Interviewer: A tryptophan on a helix marks this site on our target, a disulfide oxidoreductase.

The target's sequence is: MELTVYGAEAVCASCVQAPPSKATAEWLEAALLRKFGKSVTVRYVDVNKPATDEDRYYCGKILEDAYFYPLVVAGNEVLGEGFISLKPVVQYYTRQGLIPLEQKTDTP

The starting antibody Fv is: VH: QVQLQQSGPRLVRPSQTLSLTCAISGDSVDTTLIPWSWIRQSPSRGLEWLGRTIKLIRWKNDYAVSVKSRITVNPDTSRNQFTLQLNSVTPEDTALYYCARAADGDYPYAQSLAYWGQGTLVTVSS VL: QSALTQPASVSGSPGQSITISCTGTSSDVGGLGFVSWYQQHPDKAPKVLLYEASKRPSGVSSRFSGSKSGNTASLTISGLQAEDQADYHCSSYAGEDFAVFGGGTKLTVL

How should I read what follows?

Designer: All structures and binding outcomes here are computed predictions, not measurements. Antibody residues carry VH or VL and are numbered sequentially along each chain; the rest belong to the target.

Interviewer: VH Leu33, in CDR-H1, rests against Trp27, Ala30, Ala31 and Arg34. What does VH Leu33Glu do?

Designer: That design is expected to be a far weaker binder, so leucine stays. No reliable pose emerges, but burying a charge against this largely nonpolar helix face is probably costly.

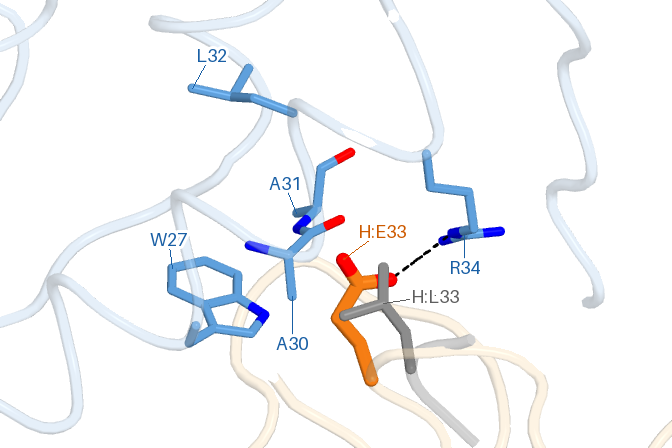
VH Leu33Glu beside Trp27, Ala30 and Arg34, with the old side chain gray, the new one orange and target residues blue. Only one of the repeated predictions is pictured each time, with dashes for its possible hydrogen bonds; only those that persist from model to model count as bonds in the text.

Interviewer: VH Leu56 contacts Glu26, Trp27 and Ala30, VH Gly105 grazes Trp27, and VL Ser58 shares a backbone hydrogen bond with Pro108. What about VH Leu56Asp, VH Gly105Phe and VL Ser58Val?

Designer: We expect a much weaker binder and drop all three. Its placement is uncertain. Aspartate may repel Glu26, or phenylalanine may crowd Trp27, but their effects cannot be separated.

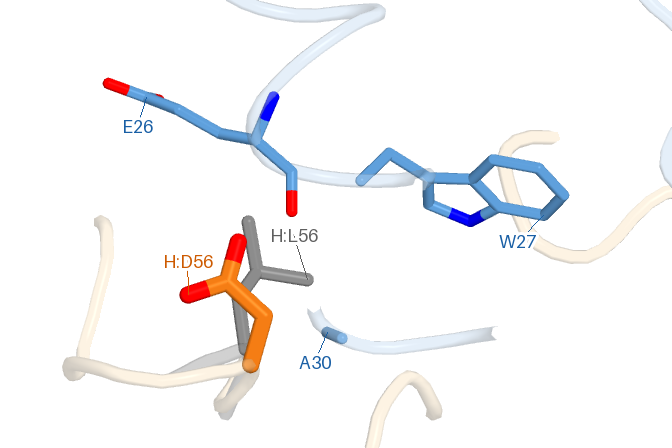
VH Leu56Asp, laid onto the earlier pose, near Glu26, Trp27 and Ala30.

Interviewer: In CDR-H3, VH Arg101 forms a salt bridge with the target's Asp106, and VH Ser112 brushes its Pro108. And VH Arg101Tyr with VH Ser112Tyr?

Designer: The pair is expected to give a weaker binder and is set aside. VH Tyr112 settles against Pro108, but VH Tyr101 finds no lasting partner. The added packing apparently cannot replace the charge pair.

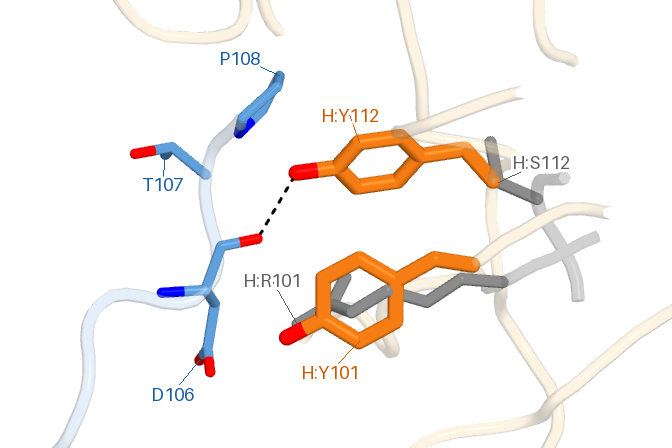
VH Arg101Tyr and VH Ser112Tyr near the target's Asp106 and Pro108.

Interviewer: VH Ala103, VL Tyr51 and VL Pro57 all touch the target's Pro108. Suppose we take VH Ala103Leu, VL Tyr51Phe and VL Pro57Ala?

Designer: Predicted binding is about the same, so the working design stands. Leucine and phenylalanine still meet the proline, alanine hardly does, and VH Asp104 gains contact with Asp106. Gains and losses may cancel.

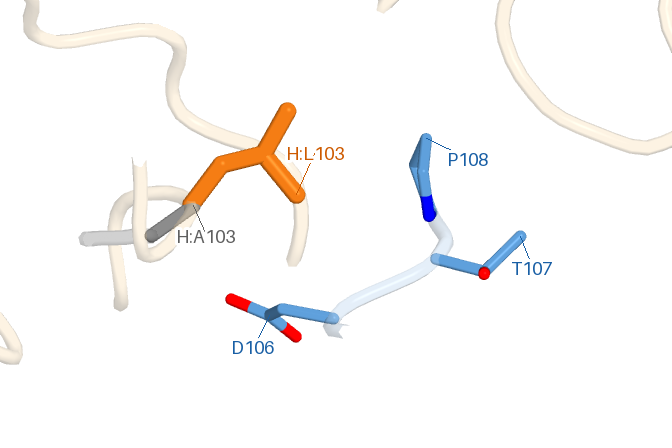
VH Ala103Leu beside the target's Asp106, Thr107 and Pro108.

Interviewer: VL Ser27, in CDR-L1, only skims Gln17. What of VL Ser27Thr?

Designer: It is expected to be an equally strong binder, roughly, and is not kept. Threonine fits against Gln17, but an extra methyl beside a polar residue probably adds little.

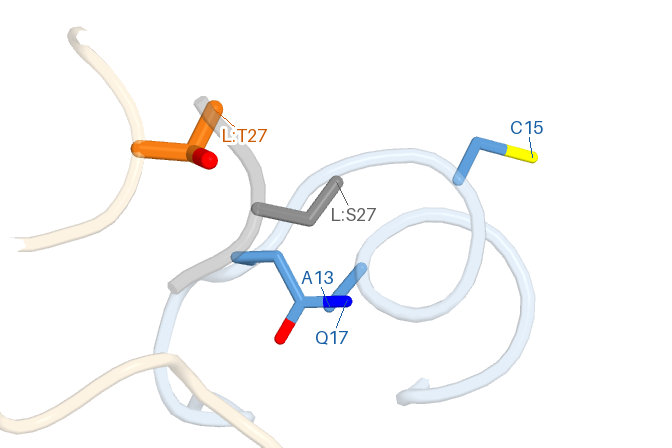
VL Ser27Thr near Ala13, Cys15 and Gln17.

Interviewer: VH Tyr107, in CDR-H3, leans on Ser85. How does VH Tyr107Asn fare?

Designer: This is expected to be a stronger binder and becomes the working design. Asparagine meets Trp27 and Phe83 and hydrogen-bonds to the Ile84 backbone, although VH Tyr109 loses its bond there and VH Asp106 its bond to Leu86. The smaller side chain may let the loop sit better.

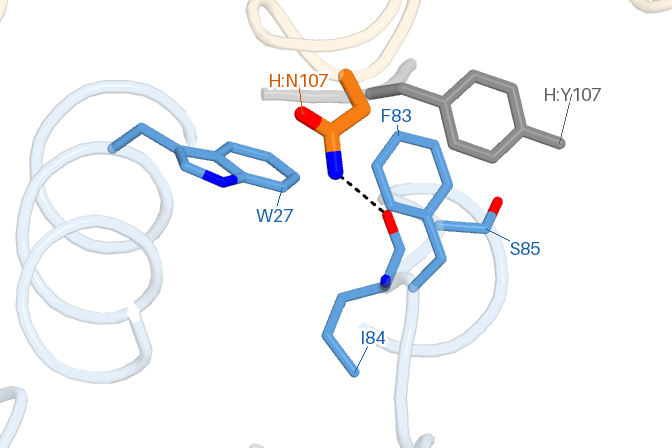
VH Tyr107Asn among Trp27, Phe83, Ile84 and Ser85.

Interviewer: Now VL Ser27 grazes Cys15 and Gln17, and VL Ser58 grazes Thr107 and Pro108. What follows from VL Ser27Trp and VL Ser58Ile?

Designer: A weaker binder is expected, so both serines remain. Tryptophan lies against Val16 and Gln17, isoleucine scarcely reaches Pro108, and VH Asn107 and VH Tyr109 lose Trp27. Bulk at the edges may unseat the centre.

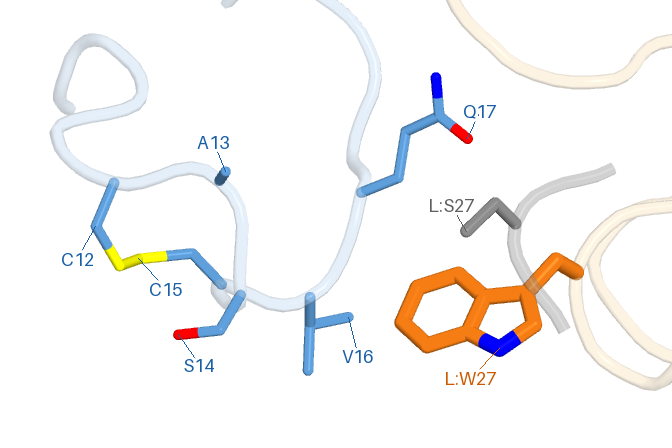
VL Ser27Trp beside Cys15, Val16 and Gln17.

Interviewer: VH Asp104 makes a salt bridge with Arg34 and contacts Asp106, while VH Pro108 sits on Trp27. What about VH Asp104Glu with VH Pro108Phe?

Designer: Together they are expected to make a stronger binder, and both carry forward. Glutamate keeps the bridge, despite Asp106's like charge nearby, and phenylalanine spans Ala23 and Trp27. VH Asp106 regains Leu86, while VH Asn107 loses Trp27 and its Ile84 bond. Broader aromatic packing plausibly helps, though neither mutation appears alone.

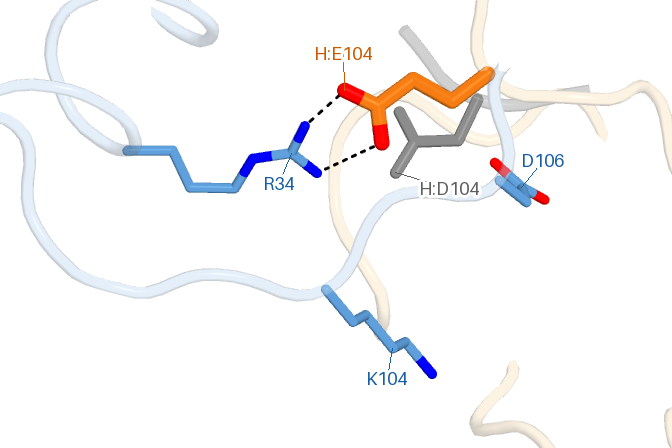
VH Asp104Glu near the target's Arg34, Lys104 and Asp106.

Interviewer: VH Ile57 contacts Glu29 and Ala30, VH Tyr109 hydrogen-bonds to Thr24 and touches Phe83, and VL Ala94 brushes Gln17. And VH Ile57His, VH Tyr109Phe and VL Ala94Gln?

Designer: The prediction is a far weaker binder, and none is retained. Histidine only skims Ala30, phenylalanine shifts to Pro19 and Pro20, and glutamine holds nothing steadily. Losing helix packing and the hydroxyl together may explain it.

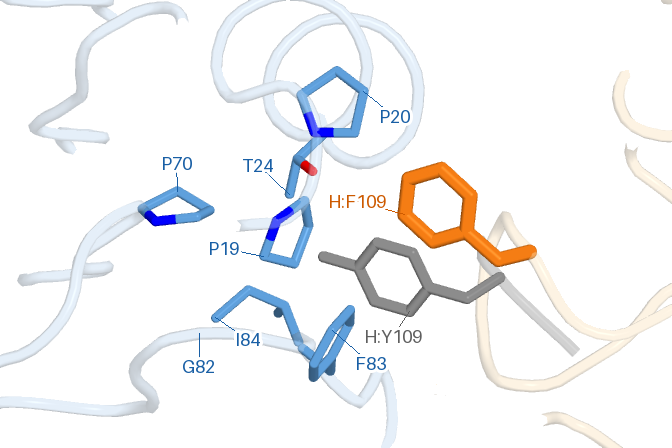
VH Tyr109Phe among Pro19, Pro20, Thr24 and Phe83.

Interviewer: Take VH Ile57Leu, at that same helix contact, with VL Gly33Ala and VL Glu96Gly. The old glycine has no regular partner, and the glutamate just reaches Gln17.

Designer: We expect a stronger binder, and all three join the working design. Leucine keeps Glu29 and Ala30, neither new VL residue engages the target consistently, and VL Tyr93 gains Phe83. These contacts do not reveal which mutation matters.

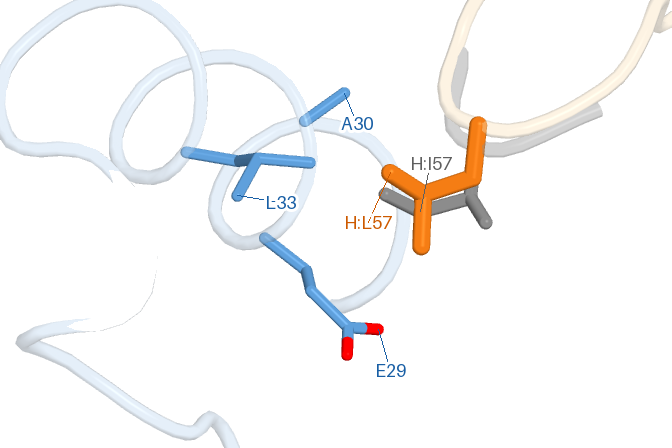
VH Ile57Leu beside the target's Glu29, Ala30 and Leu33.

Interviewer: With VH Leu57 on Glu29 and Ala30, and framework residue VL Tyr51 on Pro108, what do VH Leu57Trp and VL Tyr51Ile give?

Designer: A design expected to be a much weaker binder, which is discarded. Tryptophan merely grazes Glu26 and Ala30, and both VL Ile51 and VH Ala103 lose Pro108. Probably one replacement is too bulky and the other too short.

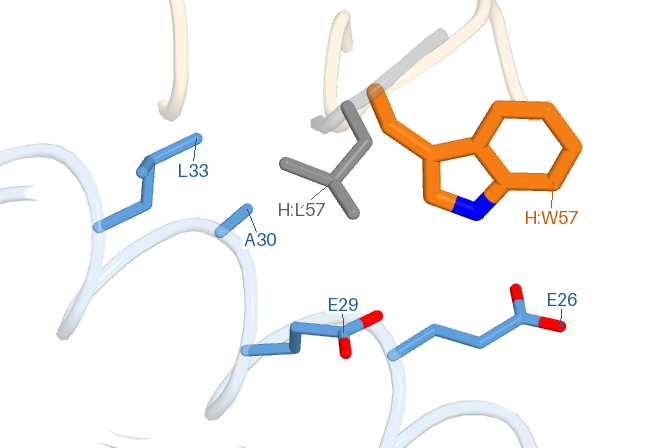
VH Leu57Trp near Glu26, Glu29 and Ala30.

Interviewer: VH Tyr109 now contacts Pro19 and Phe83 and hydrogen-bonds to Thr24 and Ile84. VH Thr31 brushes Arg34, and VL Ser27 brushes Gln17. What about VH Thr31Ser, VH Tyr109Trp and VL Ser27Arg?

Designer: Expected binding hardly changes, and the working design stays. Tryptophan keeps Pro19 and Phe83 without the hydrogen bonds, and serine skims Lys104. Arginine lies along Ala13 to Cys15 and bonds to the Ala13 backbone, perhaps compensating.

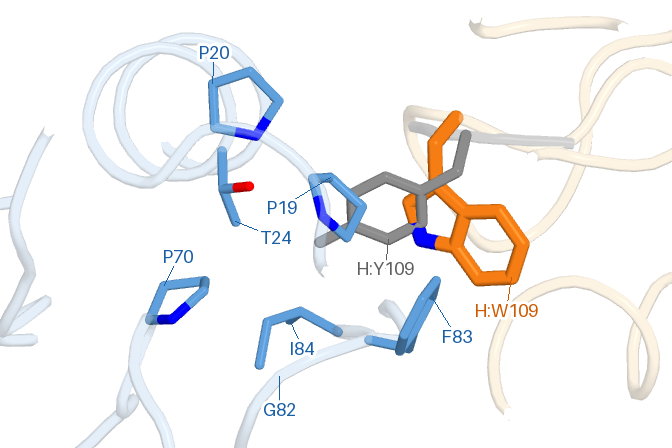
VH Tyr109Trp among Pro19, Thr24, Phe83 and Ile84.

Interviewer: VH Lys60 touches Ala23, and VH Phe108 covers Ala23 and Trp27. How do VH Lys60Thr and VH Phe108Leu compare?

Designer: They are expected to yield a weaker binder and are left behind. Threonine only brushes Glu26, while leucine keeps both partners, perhaps covering them less fully.

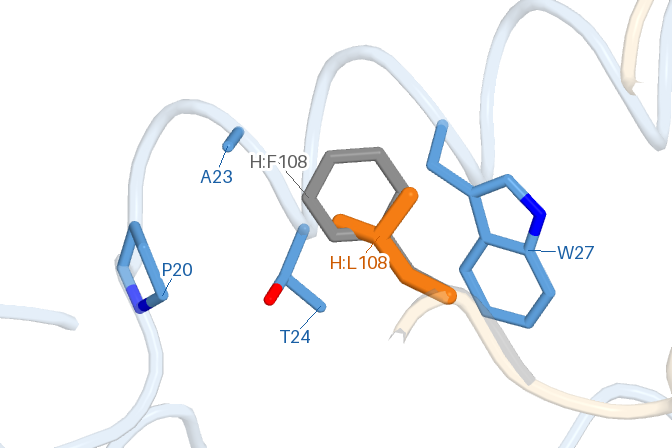
VH Phe108Leu beside Ala23, Thr24 and Trp27.

Interviewer: And VH Phe108Ile alone, replacing that ring on Ala23 and Trp27?

Designer: This too is expected to be a weaker binder, so phenylalanine stays. Isoleucine reaches the same residues, but VH Tyr109 loses its packing with Ile84 and VL Tyr93 with Phe83. The flat ring may both suit Trp27 and position its neighbours.

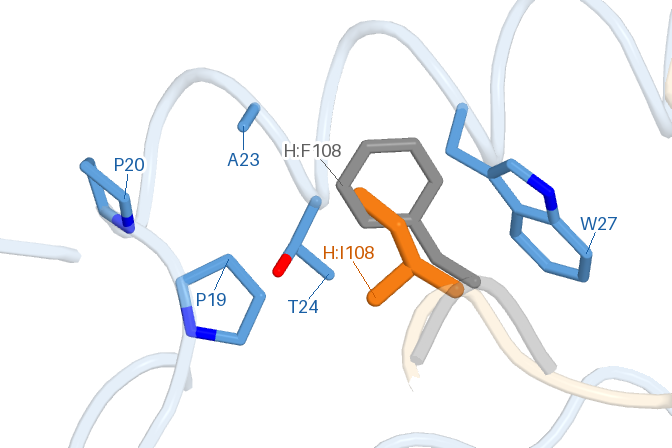
VH Phe108Ile near Pro20, Ala23 and Trp27.

Interviewer: Which design is best overall?

Designer: The one carrying VH Ile57Leu, VH Asp104Glu, VH Tyr107Asn, VH Pro108Phe, VL Gly33Ala and VL Glu96Gly. It is expected to be a far stronger binder than the start, with a confidently predicted interface.

Its sequence is: VH: QVQLQQSGPRLVRPSQTLSLTCAISGDSVDTTLIPWSWIRQSPSRGLEWLGRTIKLLRWKNDYAVSVKSRITVNPDTSRNQFTLQLNSVTPEDTALYYCARAAEGDNFYAQSLAYWGQGTLVTVSS VL: QSALTQPASVSGSPGQSITISCTGTSSDVGGLAFVSWYQQHPDKAPKVLLYEASKRPSGVSSRFSGSKSGNTASLTISGLQAEDQADYHCSSYAGGDFAVFGGGTKLTVL

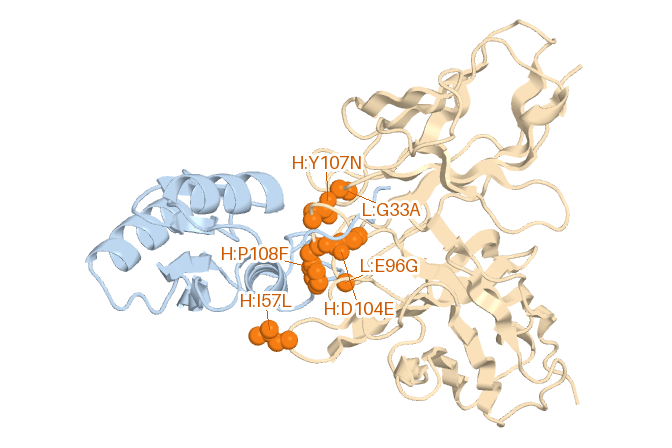
The whole final complex, target pale blue and binder pale orange, with side chains that differ from the start as orange spheres.

Interviewer: So what does this target want from a binder?

Designer: The predictions favor nonpolar cover for the Trp27 helix: leucines at VH 33, 56 and 57, and phenylalanine at VH 108. Near Phe83, they favor asparagine over tyrosine at VH 107, with a ring that can hydrogen-bond at VH 109. They also favor an acid at VH 104 facing Arg34, arginine at VH 101 facing Asp106, and an aromatic at VL 51 against the target's Pro108.

They disfavor glutamate at VH 33 and aliphatic replacements at VH 108. Less certainly, because those mutations come in groups, they argue against an acid at VH 56, rings at VH 57, and bulky nonpolar residues at VL 27 and 58.